# Nanobody substitutions against a Jannaschia Hpt domain protein

The target is an Hpt domain-containing protein from Jannaschia, possibly one domain of a longer chain. Its site is a helical surface with both hydrophobic and charged side chains, many of the latter acidic.

Target sequence: MIDTERIAELQAEIGAEDLSCIVSVYLEEARATLAQIAAGLTEEDHARAIHFLRSGALNIGLSGVADVAGKMTCRAASSRDDCADRFRDVLDHTMAEVTDSLA

Starting nanobody: QVQLQESGGGLVQAGGSLRLSCAASGSISSLRIEGWYRQAPGKQRELLASIIGSRYIKYADSVKDRFTISRDNAKNTVYLQINSLKPEDTAVYYCNSVHFLSSGRRDDYWGQGTQVTVSS

Modelled complex:
Amino acid sequence: MIDTERIAELQAEIGAEDLSCIVSVYLEEARATLAQIAAGLTEEDHARAIHFLRSGALNIGLSGVADVAGKMTCRAASSRDDCADRFRDVLDHTMAEVTDSLA
Amino acid sequence: QVQLQESGGGLVQAGGSLRLSCAASGSISSLRIEGWYRQAPGKQRELLASIIGSRYIKYADSVKDRFTISRDNAKNTVYLQINSLKPEDTAVYYCNSVHFLSSGRRDDYWGQGTQVTVSS
Repeated sequence: MIDTERIAELQAEIGAEDLSCIVSVYLEEARATLAQIAAGLTEEDHARAIHFLRSGALNIGLSGVADVAGKMTCRAASSRDDCADRFRDVLDHTMAEVTDSLA
Repeated sequence: QVQLQESGGGLVQAGGSLRLSCAASGSISSLRIEGWYRQAPGKQRELLASIIGSRYIKYADSVKDRFTISRDNAKNTVYLQINSLKPEDTAVYYCNSVHFLSSGRRDDYWGQGTQVTVSS
């Protein structure tokens, strides 16, 4: 779920504590964005939300999150709650993996 | 692609206060570390305070009781309130923003600095 080389690089540059804070900020913003997706977005706003999720994840080495965001196409009312739930599961697993990597 | 502009410096008597501002413009990332530094003549640049997001704040021990960092996201501006100023606080004060890029590179952005001079 994570790019261990990128995480190690960031940890060496800014320290584990600051890296953990940045990851926490991203996950808070990602969960808020997923709530918007679940409530329903226009095609344009949905594409922007996906781009935000993927770009932020890549920048801080959350490769599993970035991959799921890049494959997320569920906009329809009948499926978007399920897509958001699957994405939240990826976010939860990723946080656990980052925490273990920094231990 | 990020420009930082400090303001609020000046000459102040010992015991006084100033509020420094750092306005950011350009391509501002939500994932960033913002901080304030100072550099006195003949000394190395010193980190004073940093902020991540809205609530992860750190201070140098030398200033933790006198300085306060805060952020106004609507104005893309970071503040440093500097109280109970002493002549040894005389320095050029710089703001800094560190943005992270997926290429494994980070971008450090610095302002030009604002002079704070504390007279006894």

Numbering is sequential along each chain, with no antibody scheme. All structures and binding effects here are computed; none of these binders has been made or tested.

## Mutant 1

What do S102G and R106D, both in CDR3, do to the starting nanobody?

Prediction: Binding is stronger, and this mutant becomes the running best. Binder Arg106 only grazes target Glu13 and Ile14, whereas Asp106 forms a salt bridge with target Arg6, despite lying near the like-charged Glu13. Binder Gly102 gives up serine's packing on target Leu58 and Asn59 but keeps the backbone hydrogen bond to Asn59. The new charge pair may help, though neither substitution is tested alone.

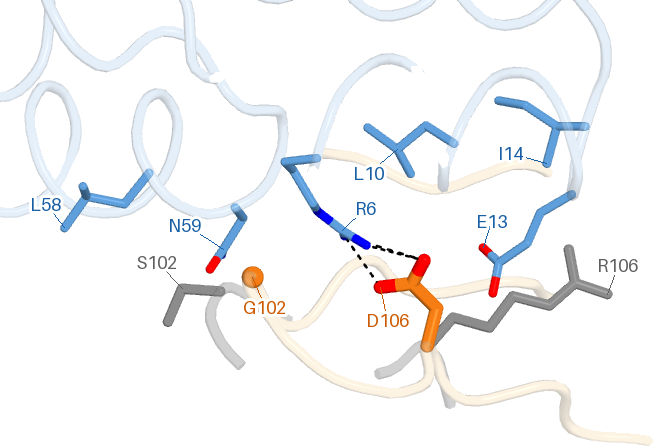
S102G and R106D near target Arg6, Glu13, Leu58 and Asn59, with old side chains gray, new ones orange and target residues blue. Only one of the repeated predictions is pictured each time, with dashes for its possible hydrogen bonds; some don't hold up in repeat predictions, and the text doesn't count them.

## Mutant 2

How does the running best respond to L31V and R32W in CDR1, with D106L in CDR3?

Prediction: The combination is very damaging, and no reliable pose emerges. In the running best, binder Leu31 rests on target Tyr26, Gly56 and Ile60, while binder Arg32 hardly reaches target Ile22. Valine shortens the former, tryptophan adds bulk to the latter, and leucine at 106 cannot pair with target Arg6. Any of these could be responsible.

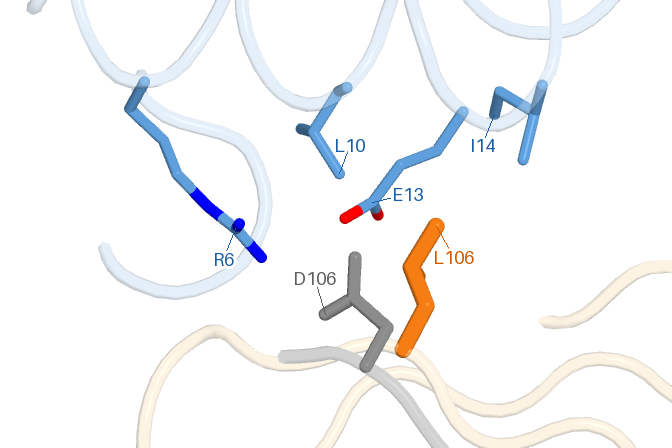
D106L beside target Arg6, Leu10, Glu13 and Ile14.

## Mutant 3

What follows from I52L and Y56R in CDR2?

Prediction: This mutant comes out far behind, with its placement uncertain. Binder Ile52 ordinarily packs against target Asp18, Cys21 and Ile22, and binder Tyr56 against target Cys21, Ser24 and Val25. Altered branching or a new charge may fit this partly hydrophobic surface poorly.

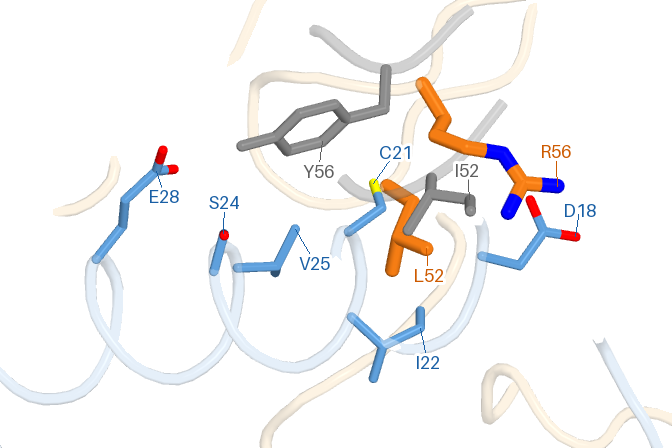
Y56R and I52L near target Asp18, Cys21, Ile22 and Val25.

## Mutant 4

How do G53A in CDR2 and V98R and L101G in CDR3 fare together?

Prediction: They are advantageous and are carried forward. Binder Val98 has no steady partner, but the longer Arg98 lies against target Glu13 and forms a salt bridge with it. The methyl of binder Ala53 firms up a faint contact with target Val25, while position 101 stays peripheral. The pose also shifts, bringing binder Arg55 onto target Val25 and taking binder Leu31 off target Ile60, so credit is hard to assign.

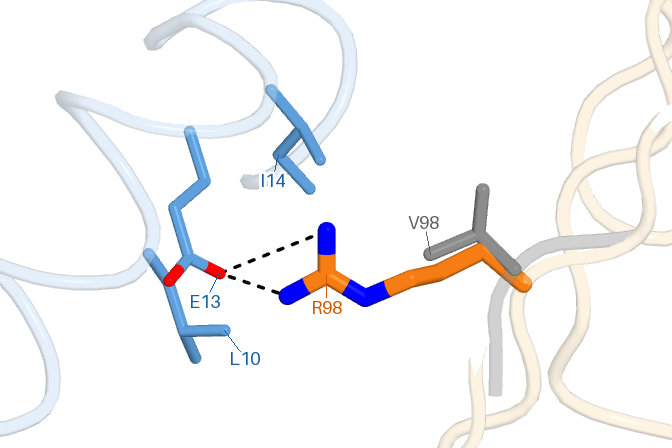
V98R beside target Leu10, Glu13 and Ile14.

## Mutant 5

What is the effect of Y56L in CDR2 with S103P in CDR3?

Prediction: The mutant comes out ahead and is the new running best. Binder Leu56 keeps tyrosine's contact with target Cys21 and adds target Glu17. Binder Ser103 merely brushes target Ser55, whereas Pro103 packs against target Arg6. Better packing may explain the gain, and proline may also stiffen the loop.

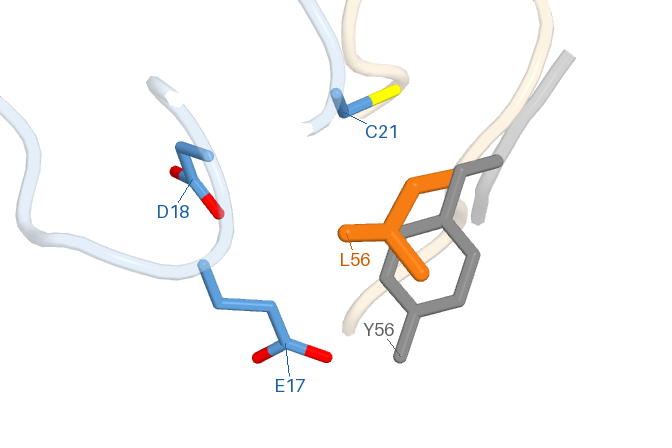
Y56L beside target Glu17, Asp18 and Cys21.

## Mutant 6

What happens when CDR3 takes G102D and D106Y?

Prediction: Binding is weaker. Binder Asp102 gains a hydrogen bond to target Ser55, where glycine only skims target Arg6 and Asn59. Binder Tyr106, however, finds no lasting contact, and the salt bridge to target Arg6 disappears. That loss plausibly outweighs the gain.

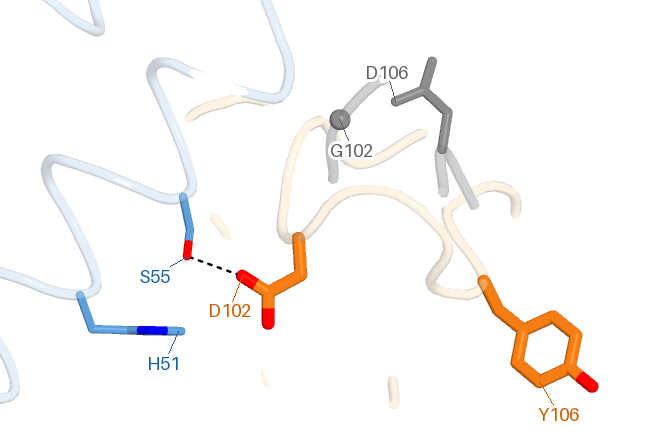
G102D and D106Y with target His51 and Ser55, the old binder laid onto the new pose.

## Mutant 7

Where do L31F in CDR1 and L56S in CDR2 leave the design?

Prediction: They leave it far behind the running best. Binder Phe31 packs on target Tyr26, Gly56 and Ile60 but lacks the contacts leucine now makes with target Ile22 and Val25. Next door, binder Ser30 loses its hydrogen bond to target Glu29. The small binder Ser56 keeps target Cys21 but lets go of Glu17. Leucine may simply fit both places better.

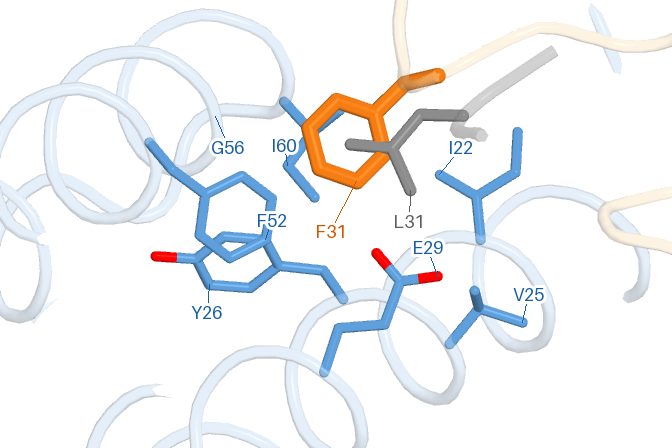
L31F among target Ile22, Val25, Tyr26, Gly56 and Ile60.

## Mutant 8

How does I52V in CDR2 perform alongside G102R in CDR3?

Prediction: Binding is much weaker. Binder Val52 touches the same target residues as isoleucine, Asp18, Cys21 and Ile22, though with one carbon fewer. Binder Arg102 presses against target Arg6, putting positive charges together. Repulsion or looser packing could each contribute.

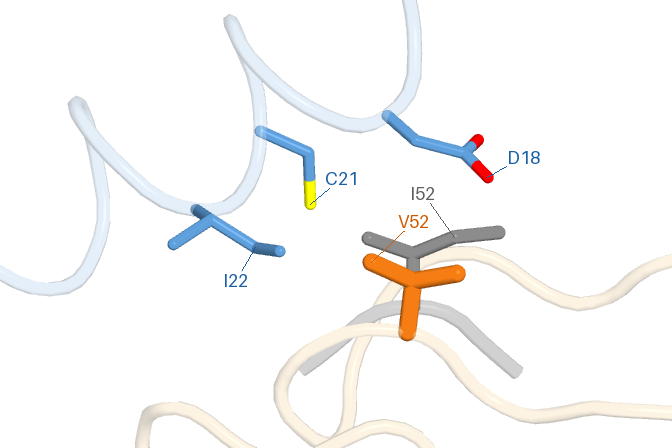
I52V against target Asp18, Cys21 and Ile22.

## Mutant 9

What about histidine at those positions, I52H and G102H?

Prediction: The pair is very harmful, and the complex cannot be placed with confidence. A polar ring replaces the binder isoleucine that sits on target Cys21 and Ile22, and another replaces the compact glycine near target Asn59. Either might disrupt the fit.

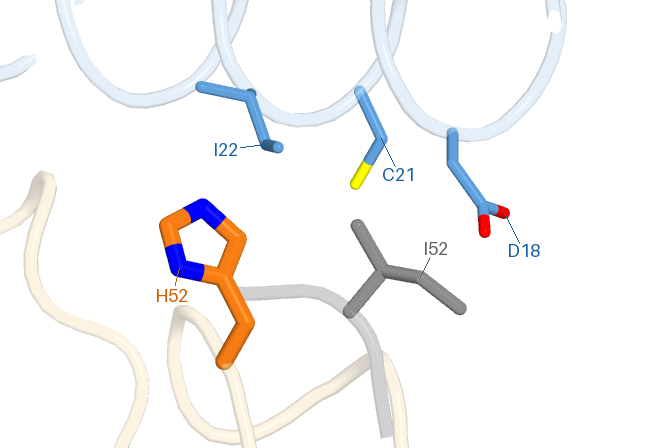
I52H near target Asp18, Cys21 and Ile22.

## Mutant 10

What results from S30R in CDR1 combined with G102R in CDR3?

Prediction: This mutant falls far behind. Binder Arg30 turns serine's hydrogen bond with target Glu29 into packing and a salt bridge, while binder Arg102 only brushes target Arg6, Leu58 and Asn59. These contacts do not explain the drop. G102R, shared with mutant 8, is a suspect, but the arginine clash seen there is absent.

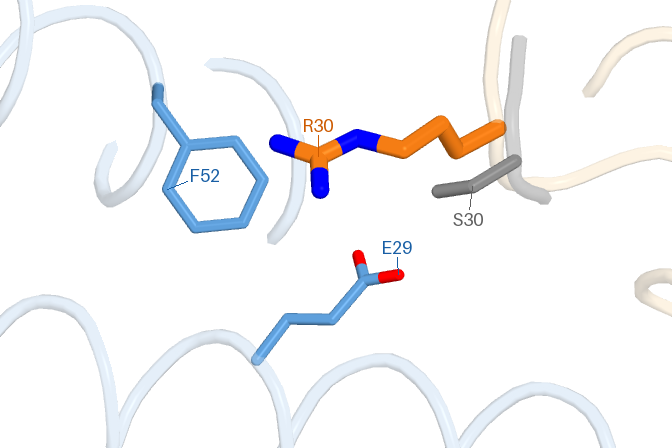
S30R beside target Glu29 and Phe52.

## Mutant 11

How do S54G in CDR2 and G101L in CDR3 affect the running best?

Prediction: They are helpful, and both are kept. Binder position 54 has no steady contact either way, and the restored Leu101, like glycine, only grazes target Arg6 and Asn59. Elsewhere, binder Gly102 makes a backbone-to-backbone hydrogen bond with target Asn59, binder Leu31 gains target Gly56, and binder Ala53 gains target Ile22. The benefit may be indirect, through loop shape.

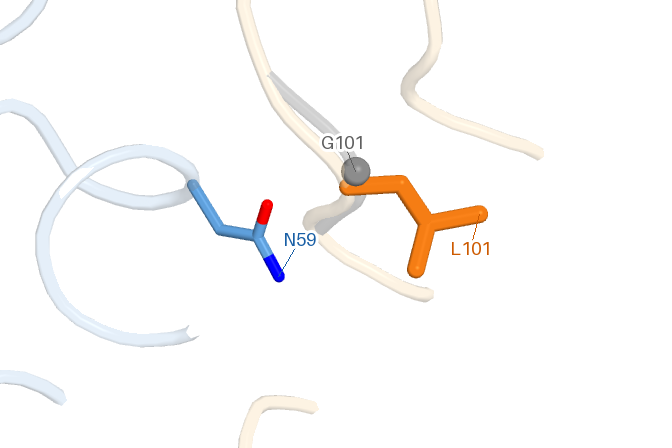
G101L near target Asn59.

## Mutant 12

What do L101G and P103D do in CDR3?

Prediction: Binding weakens. Binder Asp103 gives up proline's packing on target Arg6 and scarcely reaches target His51, while binder Gly101 remains marginal. Binder Leu31 trades target Gly56 and Ile60 for Val25, and binder Arg98 nears the like-charged target Arg6. A new backbone hydrogen bond from binder Phe100 to target Asn59 apparently fails to compensate.

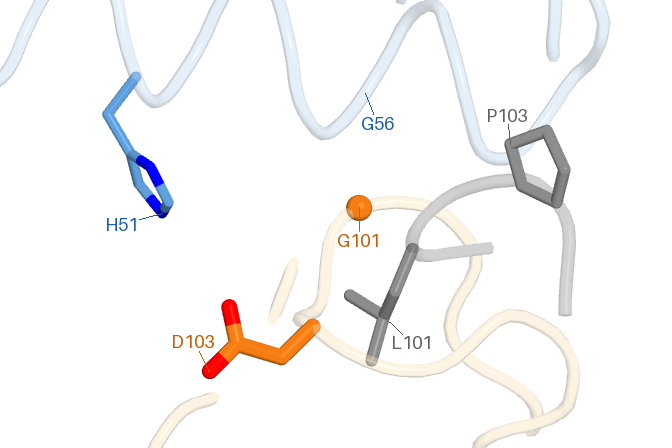
P103D and L101G with target His51 and Gly56, the old binder laid onto the new pose.

## Mutant 13

How does the design handle R98I and D106Q in CDR3?

Prediction: These substitutions are highly damaging. Binder Ile98 loses target Glu13, and binder Gln106 offers hydrogen bonds to target Arg6 and Glu13 in place of a salt bridge. Binder Arg105 pairs with target Glu9 but approaches Arg6, and binder Leu31 slips off target Ile22, Gly56 and Ile60. The charge pairs at 98 and 106 may help hold the wider interface in place.

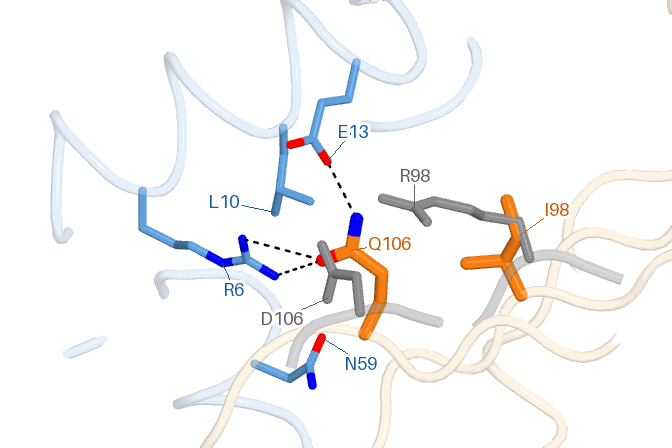
D106Q and R98I near target Arg6, Leu10, Glu13 and Asn59.

## Mutant 14

What comes of L56W in CDR2 with F100L in CDR3?

Prediction: Binding is far weaker, with no dependable pose. In the running best, binder Phe100 covers target Leu10, Ile14 and Ile22, a hydrophobic patch that leucine may underfill. Tryptophan may in turn be too bulky where binder Leu56 meets target Glu17 and Cys21.

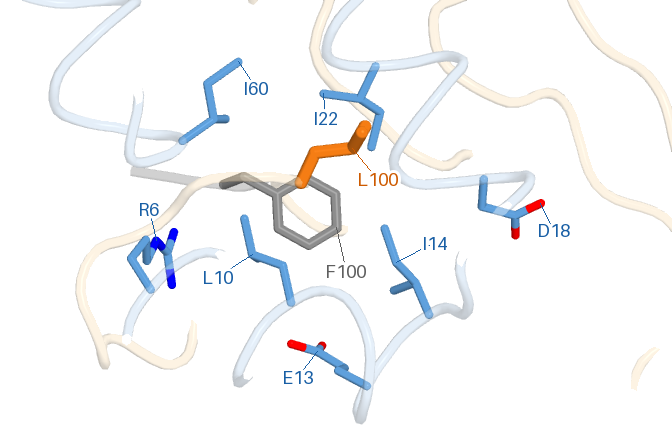
F100L near target Leu10, Ile14 and Ile22, the mutant laid onto the earlier design's pose.

## Mutant 15

How do A53E and K58N in CDR2 compare with the running best?

Prediction: They come out far behind, and the binding mode is unresolved. Glutamate brings a charge to where binder Ala53 meets the hydrophobic target Ile22 and Val25. Asparagine cannot reproduce the salt bridges from binder Lys58 to target Glu17 and Asp18. Both make the binder more negative, probably a poor match for this acidic surface.

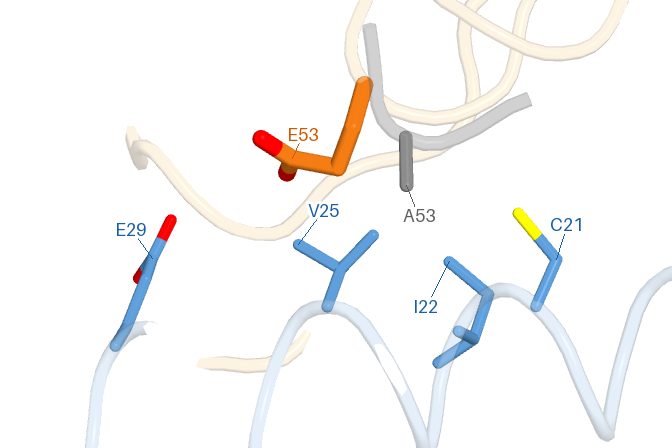
A53E near target Cys21, Ile22, Val25 and Glu29.

## Mutant 16

What is the outcome of L56Y in CDR2 with L101G and P103D in CDR3?

Prediction: The set is very harmful. The pose shifts, and binder Tyr56 holds target Cys21 but not Glu17. Binder Gly101 and Asp103 have no stable partners. Binder Phe100 gains target Ile60, while binder Leu31 leaves target Ile22, Gly56 and Ile60. Mutant 12 differs only in keeping Leu56 and loses less, suggesting that leucine suits this position better than tyrosine.

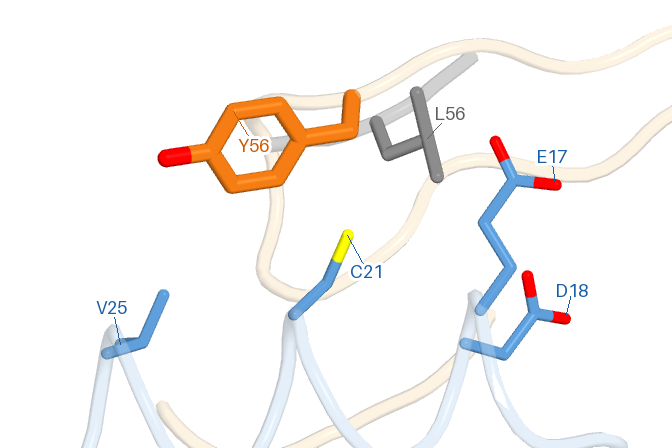
L56Y beside target Glu17, Asp18, Cys21 and Val25.

## What this target wants

Mutant 11 is the best overall, with a confidently modelled interface and predicted binding far stronger than at the start. It carries G53A, S54G, Y56L, V98R, S102G, S103P and R106D.

Final nanobody: QVQLQESGGGLVQAGGSLRLSCAASGSISSLRIEGWYRQAPGKQRELLASIIAGRLIKYADSVKDRFTISRDNAKNTVYLQINSLKPEDTAVYYCNSRHFLGPGRDDDYWGQGTQVTVSS

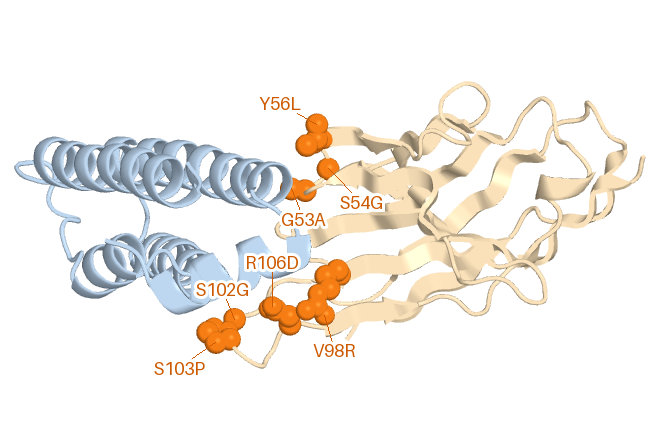
The final complex, target pale blue and binder pale orange, with side chains that differ from the start as orange spheres.

The predictions favor a hydrophobic center, although substitutions were only tried in combination. Binder Leu31, Ile33, Ile52, Ala53 and Phe100 surround target Ile22 and extend over neighbors such as Leu10, Ile14, Val25 and Tyr26. Binder Leu56 adds a medium-sized aliphatic contact with target Cys21.

Around that center, they favor complementary charges: binder Arg55 with target Glu28, Lys58 with target Glu17 and Asp18, Arg98 with target Glu13, and Asp106 with target Arg6. Binder Ser30 supplies a hydrogen bond to target Glu29. In CDR3, the preferred residues are glycine at 102, bonding through its backbone to target Asn59, and proline at 103, against target Arg6.

The predictions argue against reshaping the central side chains or making them polar, placing bulky or charged residues at binder position 102, and removing the established salt bridges.